User: This minibinder covers a mostly helical surface of Avd, a diversity-generating retroelement protein from Chloroflexota. What does it meet there?

Target: MPATATPGGCAGRYCVTWCSEYKEHMQQSPIFAKTYDLLLWLIPTTTKFPREHRFVLAKSVQETALRFQETLIEAGLAAARSKPARLAEADVLLTKLRFYLRICLDLSIITPRQDQHVAEMVTEVGRLLGGWRESLTEGDQRGARSGDRSQPGGARSGDRPQQESFTLA

Starting binder: MDKKAEEVFDKLKKIFSKVINEKDKEKLEKIYQKWKKAPTEENTYYLVEYFNFLFEKYPEELKKLEKDL

Predicted complex (target, then binder):
């Protein structure tokens, strides 16, 4: 049981430590930051699409990008065995986003400069997504590593400092 | 923009038709032709929503065709 949250939560150094760890954790999740940056660019840009058929294409781009972000959040929250499926869904959404942005380029709704900019952001997010998916393939073989196969670093992953203090009630 | 839109959506229809089954291909053609005859916002919405559905049904197949855009 997580005892009552520390009263006040600010007992000197401990308060600073907890806040620092939270910030550090958020900063160590670059895919979420890069996806947020992508959305900050996409939403205003698509809202300004110039004309006819704008509503349908702008909406499709926006909904696809927002669902992509939502799917990443769900993957972060999902049980370990469910994460690969969520990230596969995210990959499909990213592919769909690329298709619609290409349609926007071909219809001259976005300029080639806008396309280059958004393609760079999407490529970076895709790279991070691919890395996350690859890390789960290694995690899925956890049992196969019980034989102390982490010899390159020499560190045994079973020597986890006890910090899983999210011990439940 | 109507002529350009026809070219773009015709190209997209052809790309999707490479990998979807015959039933979905017939429906895509029907929806496309309805849009082509009357490119209203409603018919454009139906066309785009059917492409969304196809992405969900054929994700890996369409991912391989991304280069053909």
């Amino acid at each position: 049981m997580p005892a009552t949250a520390t009263p006040g939560g600010c007992a000197g150094r401990y308060c600073v430590t907890w806040c620092s760890e939270y910030k550090e954790h958020m900063q160590q999740s670059p895919i979420f930051a890069k996806t947020y940056d992508l959305l900050l660019w996409l939403i205003p840009t698509t809202t300004k699409f110039p004309r006819e058929h704008r509503f349908v294409l702008a909406k499709s781009v926006q909904e696809t990008a927002l669902r992509f972000q939502e799917t990443l959040i769900e993957a972060g929250l999902a049980a370990a065995r469910s994460k690969p499926a969520r990230l596969a869904e995210a990959d499909v959404l990213l592919t769909k986003l690329r298709f619609y942005l290409r349609i926007c380029l071909d219809l001259s709704i976005i300029t080639p400069r806008q396309d280059q900019h958004v393609a760079e952001m999407v490529t970076e997010v895709g790279r991070l997504l691919g890395g996350w998916r690859e890390s789960l393939t290694e995690g899925d073989q956890r049992g196969a590593r019980s034989g102390d196969r982490s010899q390159p670093g020499g560190a045994r992953s079973g020597d986890r400092p006890q910090q899983e203090s999210f011990t439940l009630a | 923009m109507d002529k350009k839109a026809e070219e773009v959506f015709d190209k997209l229809k052809k790309i999707f038709s490479k990998v979807i089954n015959e039933k979905d291909k017939e429906k895509l053609e029907k929806i496309y032709q309805k849009w082509k005859k009357a490119p209203t916002e409603e018919n454009t919405y139906y066309l785009v929503e059917y492409f969304n559905f196809l992405f969900e049904k054929y994700p890996e197949e369409l991912k391989k065709l991304e280069k053909d855009l």

Advisor: It meets a hydrophobic patch of target Val56, Phe99, Tyr100, Ile103 and Leu107, bordered by charged Asp91, Lys96, Arg98 and Arg102. All structures and outcomes here come from computation, with no affinity measured. Each variant is made from the best design so far, the incumbent.

User: Binder Val8 touches target Ile103, Asp106 and Leu107, binder Phe55 lies against target Lys96 and Phe99, and binder Leu69 meets target Phe99 and Arg102. Does the variant with Val8 to Ile, Phe55 to Gln and Leu69 to Asp bind less well than the start?

Advisor: Yes, it is predicted to bind far less well, and no reliable pose emerges. Putting polar groups in place of two hydrophobic neighbours of target Phe99 may be responsible, though no mutation is isolated.

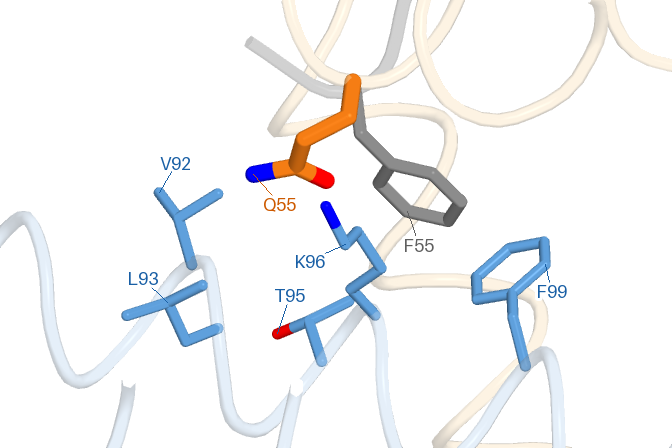
Binder Phe55 to Gln, laid onto the earlier pose near target Lys96 and Phe99, with the old side chain gray, the new one orange and target residues blue. Each close-up shows one of several predicted models, with close polar atoms joined by dashes; the text follows the consensus of the predictions, so the two can differ.

User: Binder Asp2 has no steady contact, while Glu41 grazes target Val56 and binder Thr44 rests on it. Are Asp2 to Ala, Glu41 to Met and Thr44 to Ile likely to harm binding?

Advisor: Yes, they are predicted to be harmful. Binder Met41 reaches target Phe55, binder Ile44 stays on target Val56, and binder Ala2 remains free. These contacts do not explain the loss.

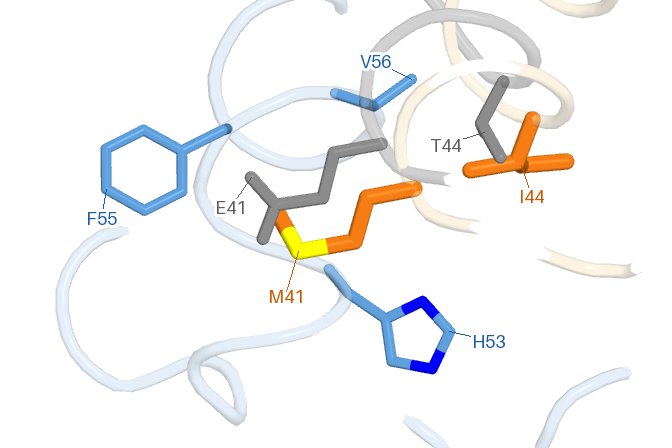
Binder Glu41 to Met and Thr44 to Ile, with target His53, Phe55 and Val56.

User: Binder Glu7 has no steady partner, and Asn52 hydrogen-bonds to target Lys96 and Tyr100. Binder Leu69 touches target Phe99 and Arg102, hydrogen-bonding to the latter through its backbone. Should Glu7 to Gln, Asn52 to Asp and Leu69 to Tyr be considered a downgrade?

Advisor: No, a predicted upgrade, and all three carry forward. Binder Asp52 forms a salt bridge with target Lys96 and keeps the bond to Tyr100. Binder Tyr69 retains the old contacts and adds target Ile103, while binder Gln7 stays free. The charge pairing and the ring's longer reach could both contribute.

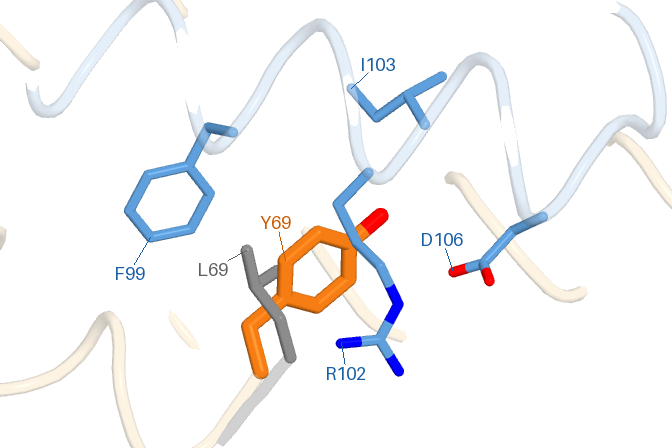
Binder Leu69 to Tyr, with target Phe99, Arg102 and Ile103.

User: Binder Val48 sits against target Val56 and Tyr100, and binder Phe55 against target Lys96 and Phe99. Would you expect Val48 to Gly and Phe55 to Arg to help engagement?

Advisor: No, they are expected to hinder it severely. There is no dependable pose to inspect, but glycine probably leaves a gap, and arginine would bring positive charge near target Lys96.

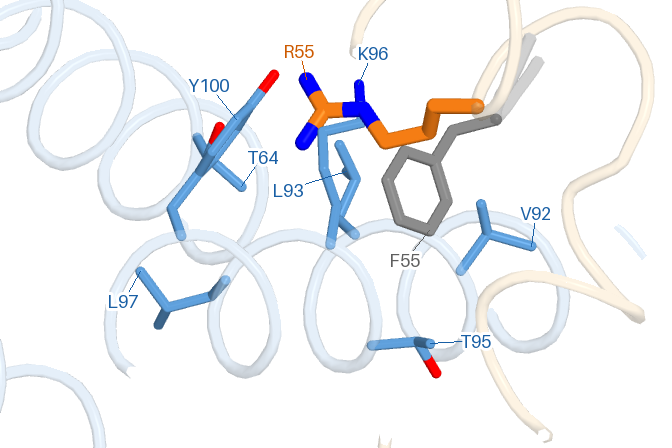
Binder Phe55 to Arg, laid onto the earlier pose near target Lys96 and Tyr100.

User: Binder Glu56 only brushes target Lys96. Does the Glu56 to Met variant hold on as well as before?

Advisor: No, it is predicted to hold on less well. Binder Met56 just skims target Val92. In this pose, it may give up a loose attraction to the lysine for little packing in return.

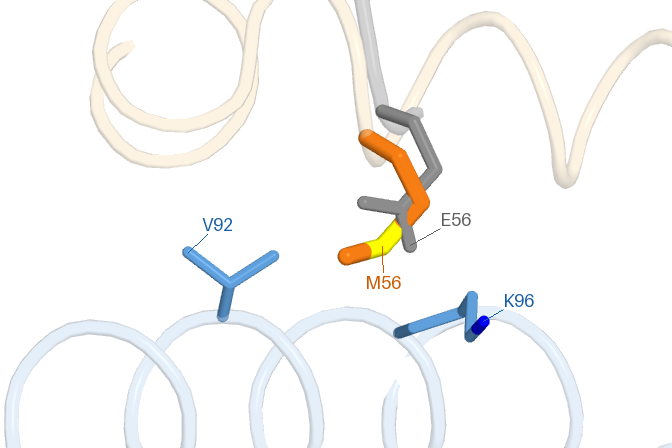
Binder Glu56 to Met, with target Val92 and Lys96.

User: Binder Phe16, Phe55 and Glu66 all touch target Phe99. Phe55 also meets target Lys96, and Glu66 forms a salt bridge with target Arg98. Do Phe16 to Met, Phe55 to Tyr and Glu66 to Leu undermine what the incumbent does well?

Advisor: Yes, they undermine predicted binding badly, leaving the binder's placement uncertain. Leucine cannot keep the salt bridge, and reshaping three neighbours of target Phe99 may spoil the fit.

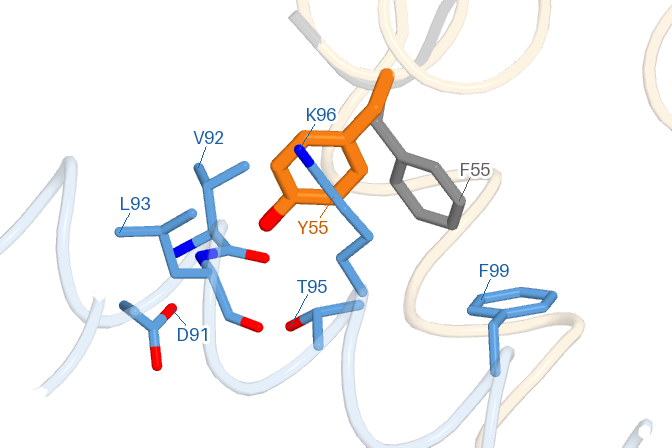
Binder Phe55 to Tyr, laid onto the earlier pose near target Lys96 and Phe99.

User: In the incumbent, Glu41 rests on target Phe55, Glu56 grazes target Lys96, and Lys63 pairs with target Asp91 near Arg133. Does the variant with Glu41 to Gln, Glu56 to Gln and Lys63 to His bind less well?

Advisor: Yes, far less well in the prediction. Both glutamines keep the old contacts, while binder His63 hydrogen-bonds to target Thr95. The lost salt bridge is a plausible cause, since histidine is shorter and mostly neutral, but two other charges vanish with it.

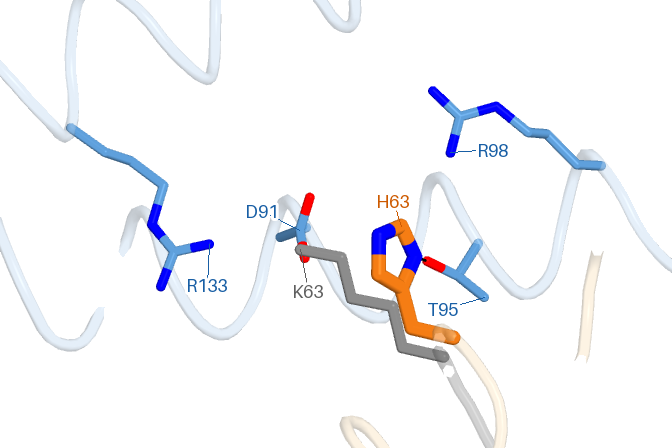
Binder Lys63 to His, with target Asp91, Thr95 and Arg133.

User: Binder Lys4 touches target Leu107 and hydrogen-bonds to Ser108, while binder Pro59 sits on target Val92. Are Lys4 to Arg and Pro59 to Phe likely to be harmful?

Advisor: Yes, likely very harmful to predicted binding. The pose shifts, with binder Arg4 on target Glu52 and His53, and binder Phe59 on target Asp91 and Thr95. Binder Ile15 gains target Phe99, but binder Val8, Phe9 and Phe16 lose target Leu107, Ile103 and Phe99, respectively. The bulkier residues may displace the binder's first helix.

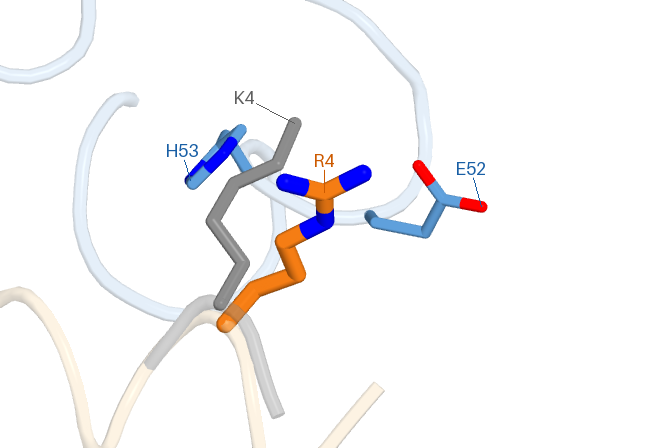
Binder Lys4 to Arg near target Glu52 and His53, with the old binder laid onto the new pose.

User: Binder Lys13 has no steady partner, Pro59 meets target Val92, and binder Tyr69 covers target Phe99, Arg102 and Ile103. Should Lys13 to Asp, Pro59 to Gly and Tyr69 to Leu count as a downgrade?

Advisor: Yes, a large predicted downgrade. In a shifted pose, binder Gly59 scarcely reaches target Val92, binder Leu69 misses target Ile103, and binder Glu66 leaves target Phe99. Smaller side chains probably thin the packing, and glycine may loosen its helix.

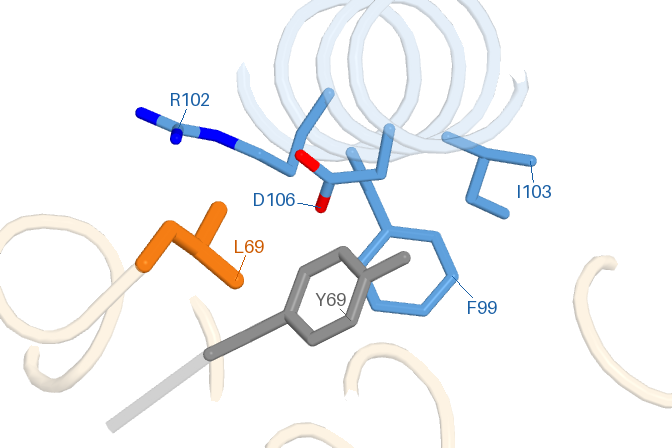
Binder Tyr69 to Leu, with target Phe99, Arg102 and Ile103.

User: Binder Lys4 contacts target Leu107 and Ser108. Binder Phe55 lies on target Phe99 and Lys96, and binder Glu56 brushes that lysine. Would you expect Lys4 to Met, Phe55 to Tyr and Glu56 to Val to help?

Advisor: No, they are expected to hinder engagement greatly. Binder Tyr55 keeps both partners, Val56 has none, and Met4 moves to target His53. As the pose shifts, binder Phe9 trades target Ile103 for Val56. The added hydroxyl may be awkward to bury, but the cause is unresolved.

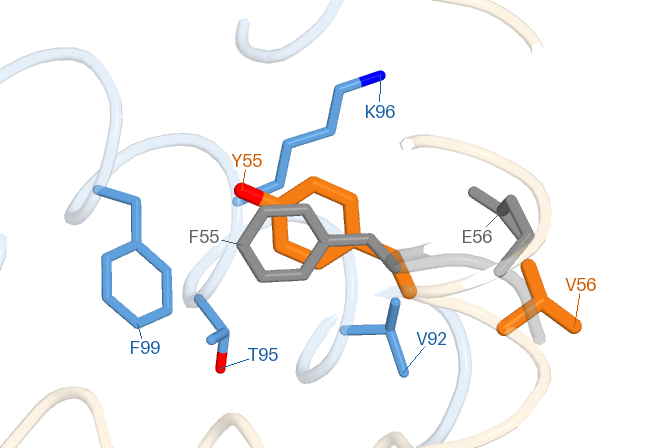
Binder Phe55 to Tyr and Glu56 to Val, with target Val92, Lys96 and Phe99.

User: Binder Glu41 leans on target Phe55. With Glu41 to Met alone, does the variant hold on as well?

Advisor: No, its computed hold is weaker. Methionine touches the same ring, so the contacts offer no explanation.

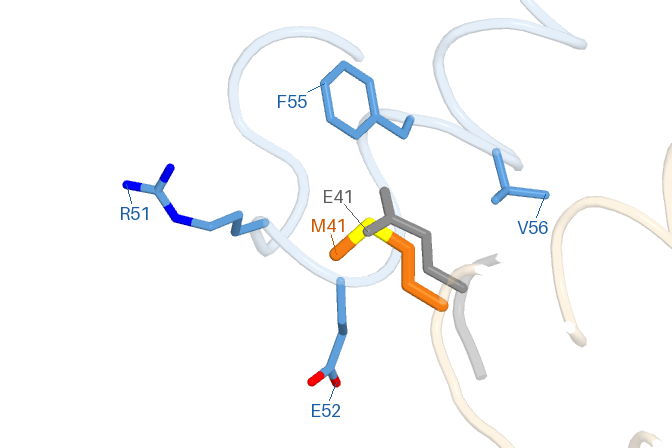
Binder Glu41 to Met, with target Arg51, Phe55 and Val56.

User: Binder Phe9 touches target Ile103, binder Asp52 bonds to target Lys96 and Tyr100, and binder Leu62 skims target Phe99. Do Phe9 to Arg, Asp52 to Ser and Leu62 to Glu undermine the incumbent?

Advisor: Yes, modelled binding suffers greatly, with no trustworthy pose. Likely reasons are that serine cannot form the salt bridge and that two new charges would face hydrophobic surface.

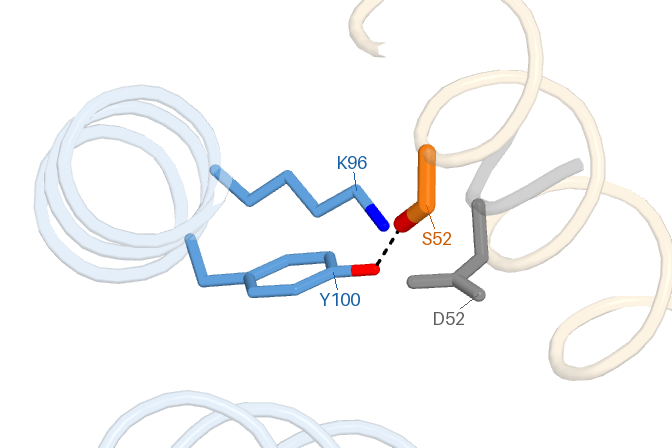
Binder Asp52 to Ser, with target Lys96 and Tyr100.

User: Binder Ala5 just reaches target Leu107. Does the Ala5 to Leu variant bind less well?

Advisor: Yes, it is predicted to bind less well. The leucine settles against target Leu107, but binder Val8 loses target Asp106 and binder Phe9 loses target Ile103. The extra bulk seems to gain its contact at the neighbours' expense.

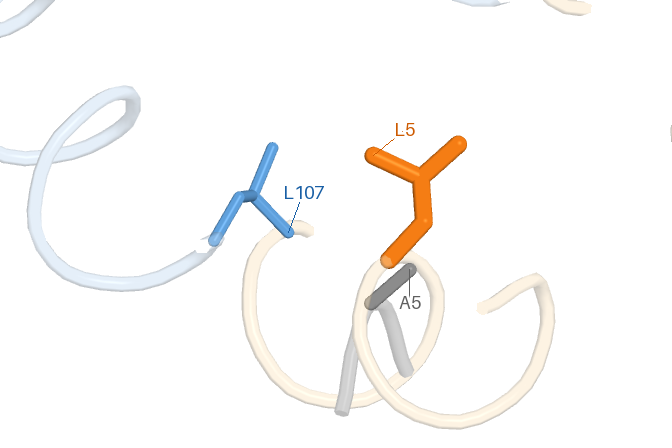
Binder Ala5 to Leu, with target Leu107.

User: Binder Met1 touches target His53, and binder Glu66 lies on target Phe99 while pairing with Arg98. Are Met1 to Arg and Glu66 to Lys likely to be harmful?

Advisor: Yes, the predicted harm is large. The pose shifts, binder Arg1 finds no steady partner, and binder Lys66 sits near target Arg98. Turning a salt bridge into repulsion probably contributes.

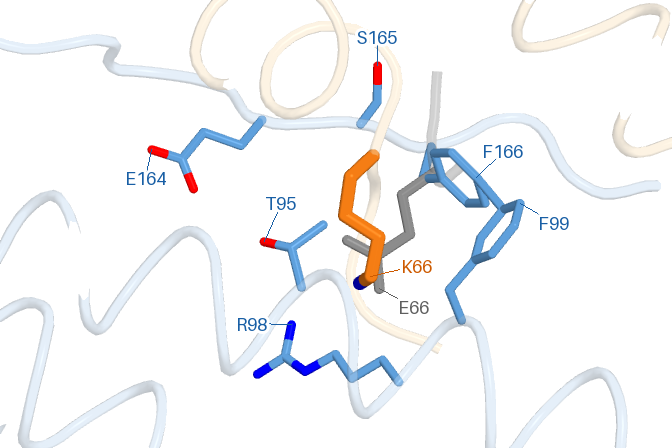
Binder Glu66 to Lys, with target Arg98 and Phe99.

User: Binder Met1 rests on target His53, and binder Glu56 grazes target Lys96. Should Met1 to Asp with Glu56 to Met be considered a downgrade?

Advisor: No, a predicted upgrade, and both join the incumbent. Binder Asp1 touches target Glu52, and binder Met56 now sits against target Val92. The pose shifts, moving binder Lys4 from target Leu107 and Ser108 to Glu52 and His53, while binder Gln7 gains target Leu107. Since Glu56 to Met alone does worse, Asp1 makes the difference here, perhaps by favoring a pose where methionine can pack.

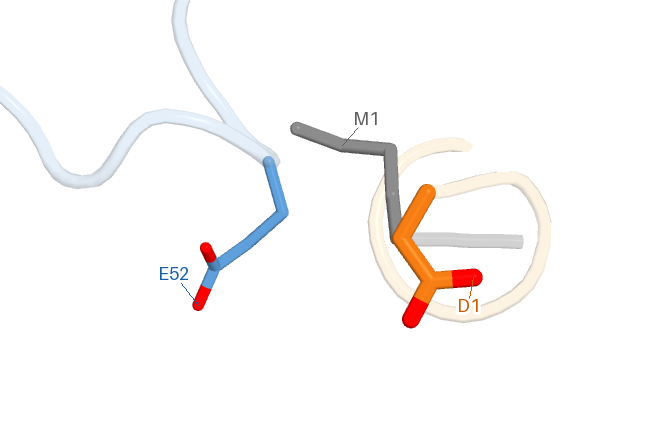
Binder Met1 to Asp near target Glu52, with the old binder laid onto the new pose.

User: Binder Lys4 now lies against target Glu52 and His53. Would you expect Lys4 to Gly to help?

Advisor: Yes, it is predicted to help, and it is kept. Glycine hardly touches either residue, and binder Asp1 loses target Glu52. However, binder Ala5 and Val8 gain target Val56, and binder Gln7 hydrogen-bonds to target His53. Removing the long side chain may let the first helix settle closer.

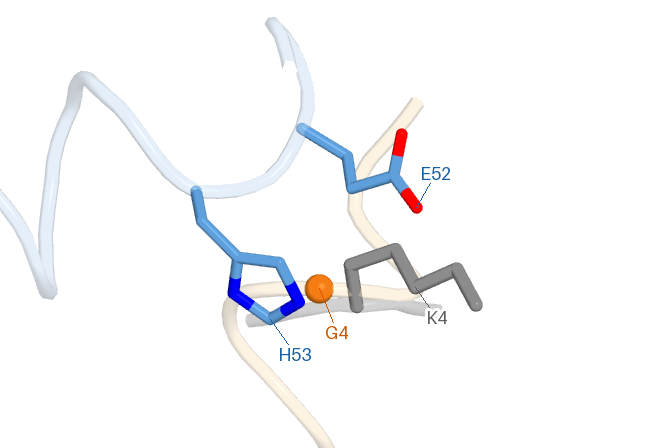
Binder Lys4 to Gly, with target Glu52 and His53.

User: Which design is best overall, and what does this target want?

Advisor: The best carries Met1 to Asp, Lys4 to Gly, Glu7 to Gln, Asn52 to Asp, Glu56 to Met and Leu69 to Tyr. It is predicted to bind far better than the start, with a confidently modelled interface.

Final binder: DDKGAEQVFDKLKKIFSKVINEKDKEKLEKIYQKWKKAPTEENTYYLVEYFDFLFMKYPEELKKLEKDY

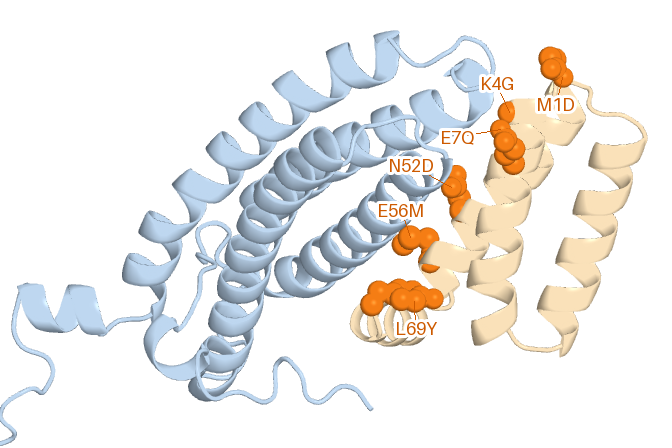
The final complex, with the target pale blue, the binder pale orange and side chains that differ from the start as orange spheres.

The predictions favor hydrophobic cover over target Phe99, Tyr100 and Ile103, supplied by binder Leu12, Ile15, Phe55, Leu62 and Leu65. Binder Ala5, Val8 and Phe9 cover target Val56, and binder Met56 and Pro59 cover target Val92. Around this core they favor complementary charges: binder Asp52 with target Lys96, binder Lys63 with target Asp91, and binder Glu66 with target Arg98. Early in the binder's first helix, they favor small residues at positions 4 and 5, with Gln7 bonding to target His53.

They argue against adding bulk there, breaking those salt bridges, putting methionine at binder position 41, or replacing binder Phe55 or Pro59. The warnings about the salt bridges, Phe55 and Pro59 are less certain, because each rests on variants with several mutations.